Researcher: The target is a SnoaL-like domain-containing protein from Agrococcus.

Target sequence: MRFAWVDDVMLADGRAAATFAQEWFRDRATVAVGGETWLFRKEGFGGDWAAALDGVDRIHARSISMWRMRWEVSAPSGTYEVQRSGSFPQATFSLLADGVVVGDIRSTGFWTYKPEMHAPDAMPAVEAAFVLWVVRRAIGRASSAAAASAT

Starting minibinder: SKAKAVFLDLMEKIKQGKLTYKQTAKKIDELLKMRPVEEPEKVLIVVHAISNVVSENMSSETSKKLKALTYQWLQKKFKDDPKTQKLIKKLFNN

Modeller: All structures here are computer models, and every effect on binding is predicted from them rather than measured.

Researcher: The first trial is S51→G, in binder helix 3. The serine rests against target W111 and hydrogen-bonds to its backbone. What happens without it?

Modeller: The substitution is expected to help, and this design becomes the incumbent. G51 only grazes W111, but binder N52 gains a backbone-to-backbone hydrogen bond with that tryptophan, and binder V54 now packs against it. Removing the side chain probably lets the target loop settle closer to the helix.

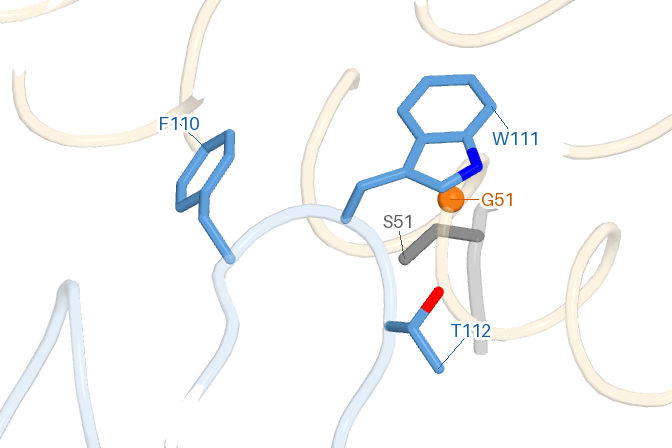
Binder S51→G beside target F110, W111 and T112, with the old side chain in gray, the new residue in orange and the target's residues in blue. Here and below, any dashes link polar atoms that lie close in one sampled model; only those that persist from model to model count as bonds in the text.

Researcher: With G51 in place, what about E41→A/V54→A? Both sit in helix 3, where E41 touches target F88 and V54 touches target W111.

Modeller: The pair is expected to make little difference, so the incumbent stays. A41 has no stable contact and A54 hardly reaches W111, while the backbone of binder S63 gains a hydrogen bond to that tryptophan. The new bond may offset the lost packing, or neither original contact may contribute much.

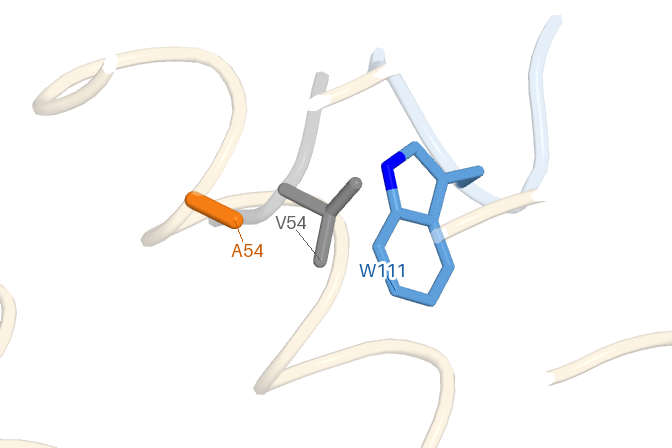
Binder V54→A beside target W111.

Researcher: Next is E56→V/L66→G. In helix 3, E56 forms salt bridges with target R136 and R137, and in helix 4, L66 lies against target W111.

Modeller: This is expected to hurt badly, and the binder can no longer be placed reliably on the target. Charge pairing and a hydrophobic contact disappear together, and glycine may also loosen helix 4. Either substitution could be responsible.

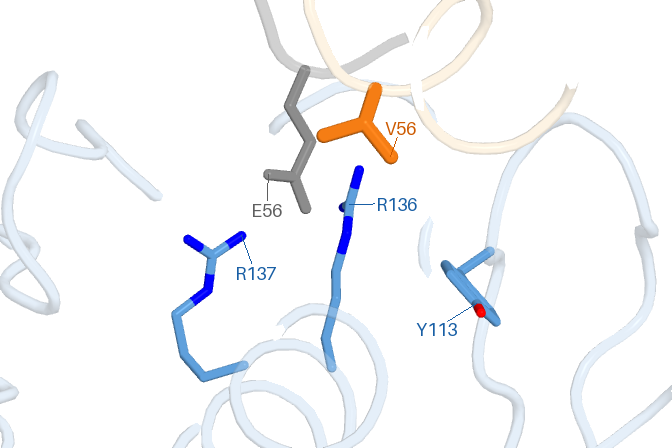
Binder E56→V, overlaid on the incumbent's pose, with target Y113, R136 and R137.

Researcher: How does L91→G fare? That leucine in helix 5 contacts target P89 and F110.

Modeller: It is expected to hurt. G91 makes a backbone-to-backbone hydrogen bond with F110, but this apparently cannot replace a nonpolar side chain covering the proline and phenylalanine rings.

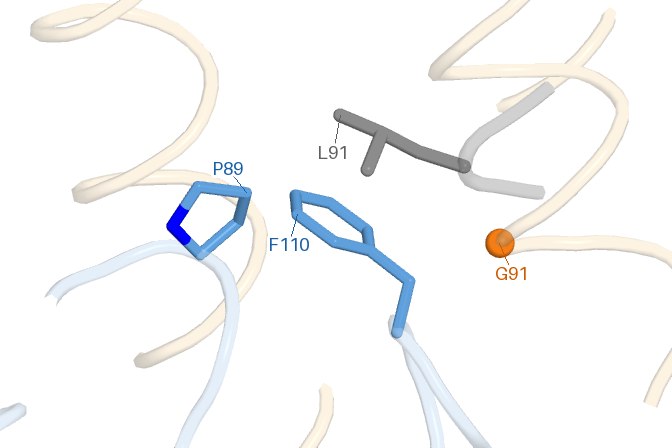
Binder L91→G beside target P89 and F110.

Researcher: What about F7→T/R35→H? F7, in helix 1, lies across target A147, A148 and T151. R35, in a binder loop, hydrogen-bonds to the backbone of target A150.

Modeller: Predicted binding is about the same, and neither substitution is kept. T7 only brushes A147 and T151, while H35 rests against T151. Elsewhere, binder M11 picks up target S144 and binder I45 picks up target A150, so redistributed packing may compensate for the missing phenyl ring and hydrogen bond.

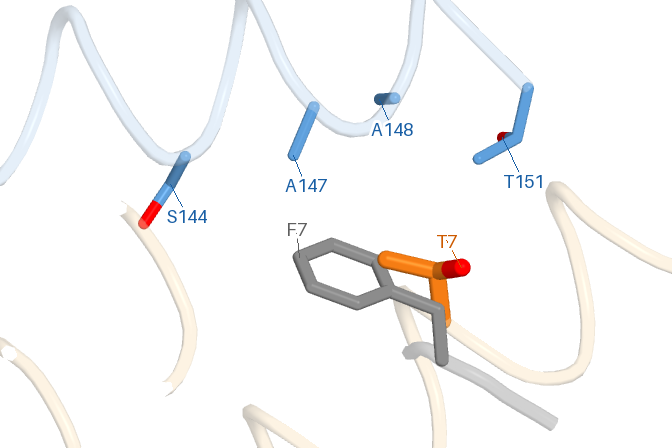
Binder F7→T with target S144, A147, A148 and T151.

Researcher: Then comes E56→K/L91→F, replacing the glutamate paired with target R136 and R137 and the leucine against target P89 and F110.

Modeller: Together they are expected to hurt. F91 keeps both of the leucine's partners, whereas K56 lies against R136, bringing positive charges together. Repulsion is a plausible cause, though the trial cannot separate it from any cost of the larger ring at 91.

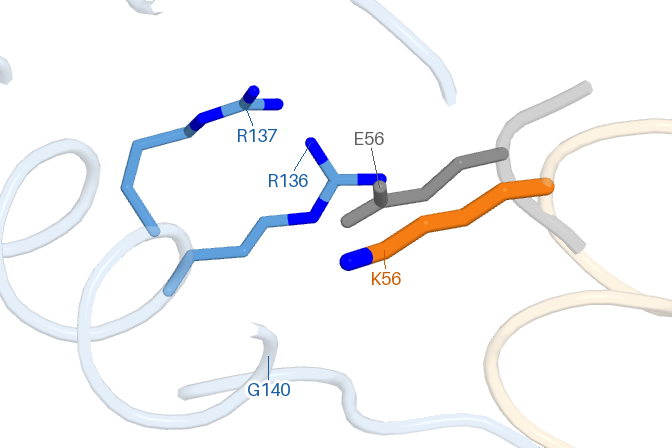
Binder E56→K with target R136, R137 and G140.

Researcher: What does V54→K do? This is the helix 3 valine that leans on target W111.

Modeller: It is expected to hurt severely, leaving no dependable model of the complex. Alanine was tolerated here as part of a pair, so losing the valine is unlikely to be the whole explanation. More likely, a long, charged side chain fits poorly among the binder residues surrounding the tryptophan.

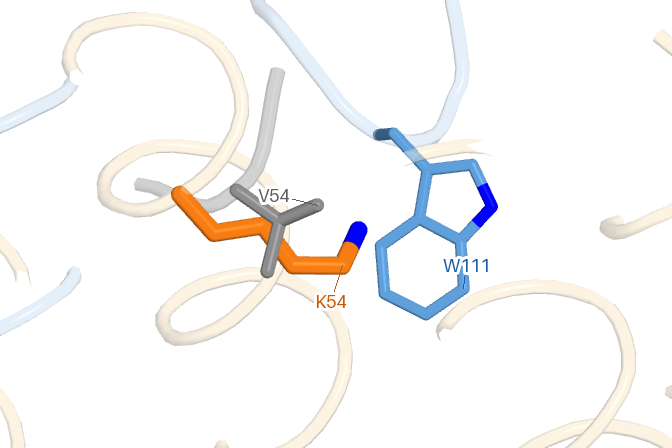
Binder V54→K beside target W111.

Researcher: And G51→L, a helical turn away, where the glycine makes only light contact with target W111?

Modeller: That is also expected to hurt greatly, and the bound arrangement becomes uncertain. Glycine is favored over serine here, and leucine falls far behind glycine. This suggests that the target loop needs the space a side chain would occupy.

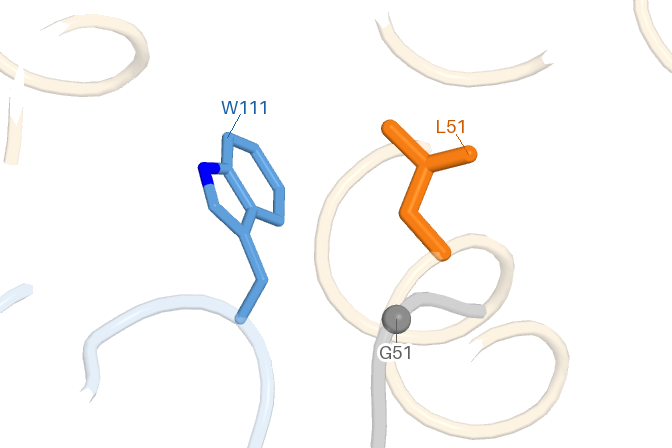
Binder G51→L beside target W111.

Researcher: K42→T/H48→F changes two helix 3 residues. K42 touches target A150, and H48 sits against target F88 and F110. What follows?

Modeller: No appreciable change is expected, so the incumbent stands. T42 still touches A150. F48 keeps both aromatic partners and also reaches target Y113, I139 and S143. The contacts do not explain why that broader packing brings no net gain.

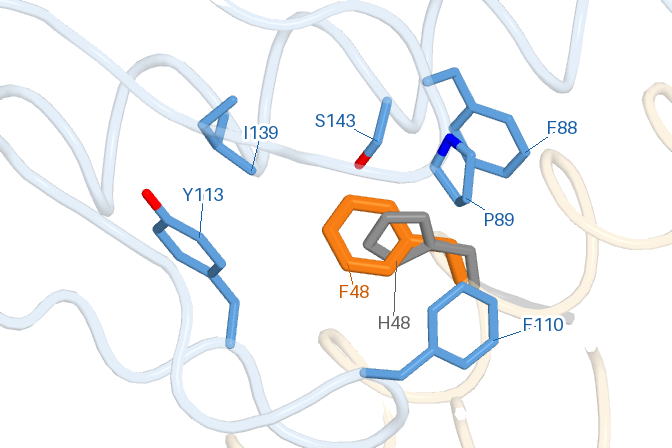
Binder H48→F among target F88, P89, F110, Y113, I139 and S143.

Researcher: What about I45→A? This helix 3 isoleucine contacts target F88, A146 and A147.

Modeller: The substitution is expected to hurt. A45 makes only glancing contact with target F88, S143 and A147. Isoleucine seems to fill the nonpolar space between the target's F88 loop and its C-terminal helix, a gap that a methyl group cannot span.

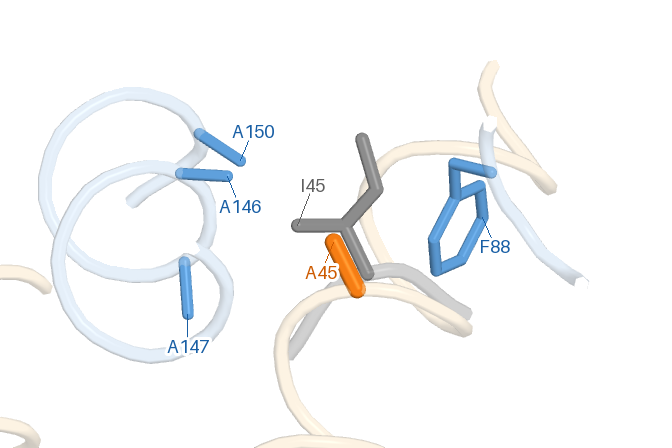
Binder I45→A with target F88, A146, A147 and A150.

Researcher: Next is E41→L, near the start of helix 3, where the glutamate lies against target F88.

Modeller: This is expected to help, and L41 joins G51 in the incumbent. The partner is still F88, but leucine offers the ring a fully nonpolar side chain. The earlier pair containing A41 was neutral, which suggests that the benefit comes from hydrophobic bulk as well as any effect of removing the charge.

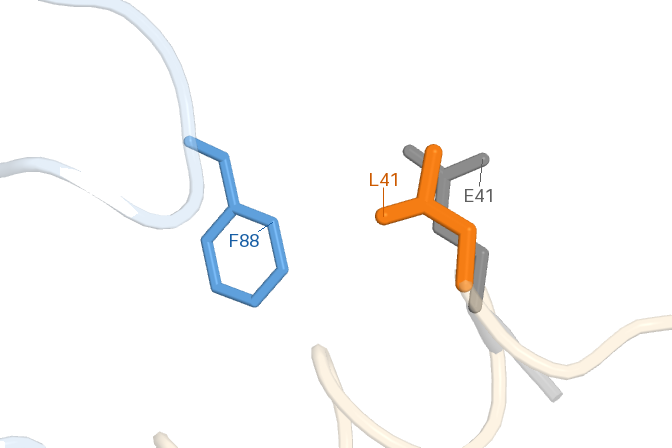
Binder E41→L beside target F88.

Researcher: In this incumbent, binder E56 has a salt bridge with target R137. How does E56→D compare?

Modeller: It is expected to be about neutral, so glutamate stays. D56 pairs with both target R136 and R137. Either acid appears able to reach this basic patch, and engaging the other arginine brings no evident advantage.

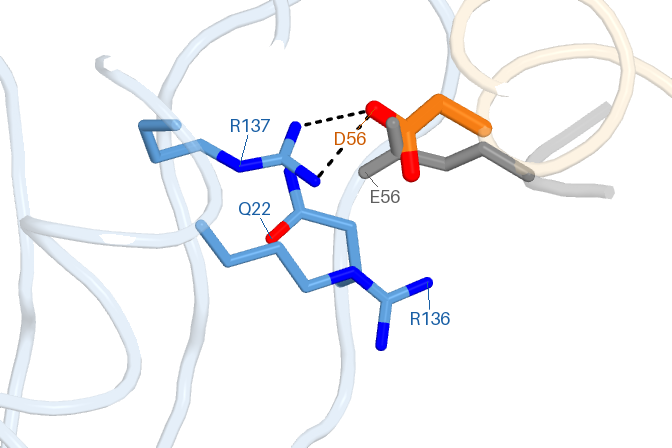
Binder E56→D with target Q22, R136 and R137.

Researcher: What of V47→A/E56→W, both in helix 3? V47 touches target W111, and E56 has that bridge to target R137.

Modeller: The combination is expected to hurt. A47 scarcely reaches target F110 and W111, while W56 lies against target Y113, R136 and G140 with no salt bridge. The new packing apparently fails to cover the losses, though the cost cannot be assigned to either position alone.

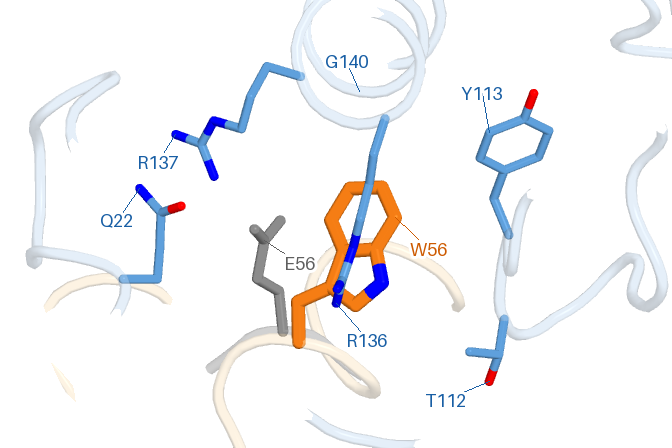
Binder E56→W with target Q22, T112, Y113, R136, R137 and G140.

Researcher: And A49→S, where the alanine in the middle of helix 3 rests on target S143?

Modeller: It is expected to hurt. S49 still contacts S143, and its backbone makes a hydrogen bond to it. That bond does not use the new hydroxyl, so one possibility is that a polar group is shielded from water without gaining a partner.

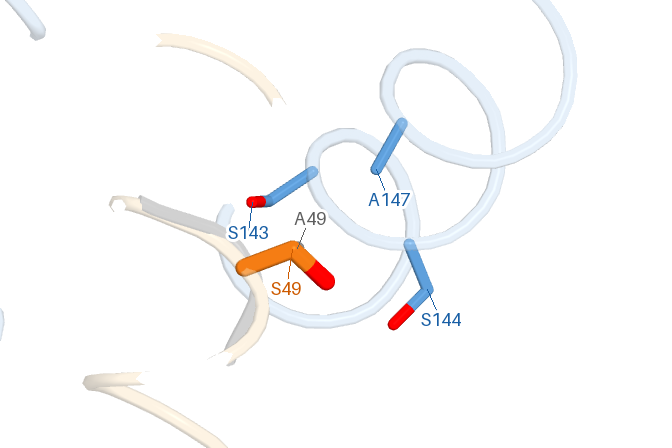
Binder A49→S with target S143, S144 and A147.

Researcher: Further along helix 3, S55 both touches and hydrogen-bonds to target T112. What does S55→H do?

Modeller: Histidine is expected to hurt. It retains the packing and the hydrogen bond with T112, so the contacts offer no clear explanation. The larger ring may simply be harder to accommodate beside this loop.

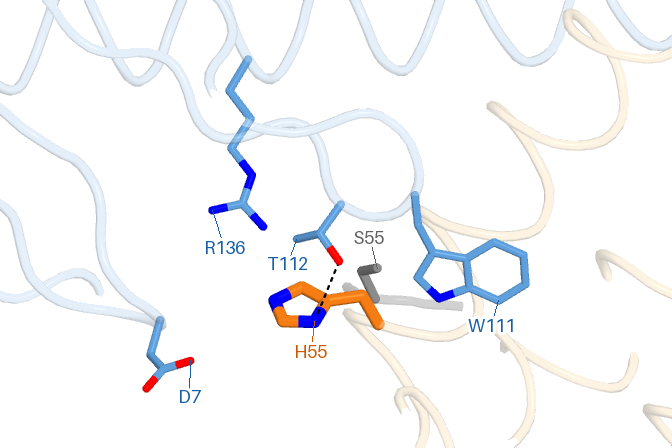
Binder S55→H with target D7, W111, T112 and R136.

Researcher: How about F7→Y/R35→M? Binder F7 covers target A147, A148 and T151, and binder R35 bonds to the backbone of target A150.

Modeller: The pair is expected to help, and both substitutions enter the incumbent. Y7 keeps the ring's contacts and adds a hydrogen bond to the backbone of target S144. M35 trades the arginine's bond for packing against T151, and binder K4 loses its packing against A148. Tyrosine's added bond is a plausible source of the gain, but methionine could contribute too, and neither is tested alone.

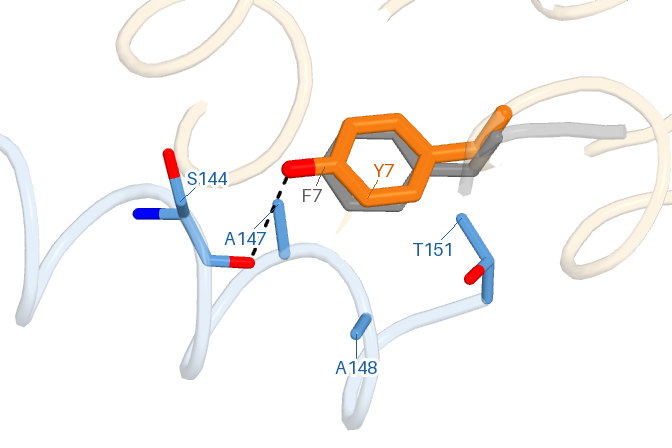
Binder F7→Y with target S144, A147, A148 and T151.

Researcher: What happens with L31→R? This leucine in helix 2 just brushes target T151.

Modeller: It is expected to hurt heavily, and no trustworthy placement of the binder emerges. Losing so faint a contact hardly explains that. The leucine may instead support the binder's own helical packing, which a charged arginine could disrupt.

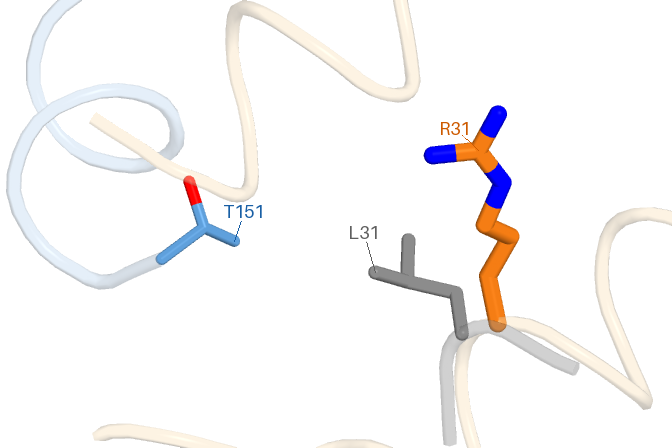
Binder L31→R, overlaid on the incumbent's pose, beside target T151.

Researcher: Which design comes out best overall?

Modeller: The one carrying F7→Y/R35→M/E41→L/S51→G. Its predicted binding is far better than that of the starting design, and its interface is modelled with confidence.

Final sequence: SKAKAVYLDLMEKIKQGKLTYKQTAKKIDELLKMMPVEEPLKVLIVVHAIGNVVSENMSSETSKKLKALTYQWLQKKFKDDPKTQKLIKKLFNN

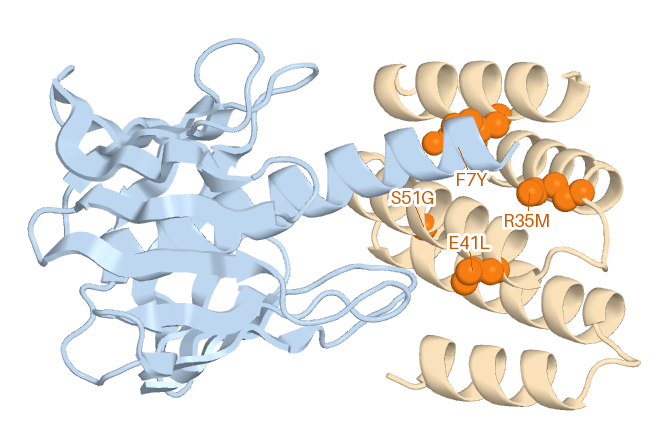
The whole final complex, with the target in pale blue, the binder in pale orange and the side chains that differ from the start as orange spheres.

Researcher: So what does this target want from a binder?

Modeller: The predictions favor a close, largely nonpolar fit around its aromatic loop residues. Binder V47, V54, L66, K67, T70 and F92 surround target W111, with hydrogen bonds from binder N52 and S63 and a glycine at 51 apparently leaving room. Target F88 is best served by sizeable aliphatic side chains, binder L41 and I45, alongside L44 and a ring at 48. Target P89 and F110 favor hydrophobic cover from binder L91.

Along the target's C-terminal helix, the predictions favor alanine at binder position 49, and Y7 together with M35 near the tip. An acid at binder position 56 suits target R136 and R137, although every trial removing that charge also changes another residue. Beside target T112, serine is preferred to histidine at binder position 55.

On the binder, they argue against bulk at 51, positive charge at 31 or 54, a hydroxyl at 49, and cutting back the side chains at 45 or 91. Extra contacts or hydrogen bonds alone do not ensure better predicted binding, so each side chain's size and polarity should match its surroundings.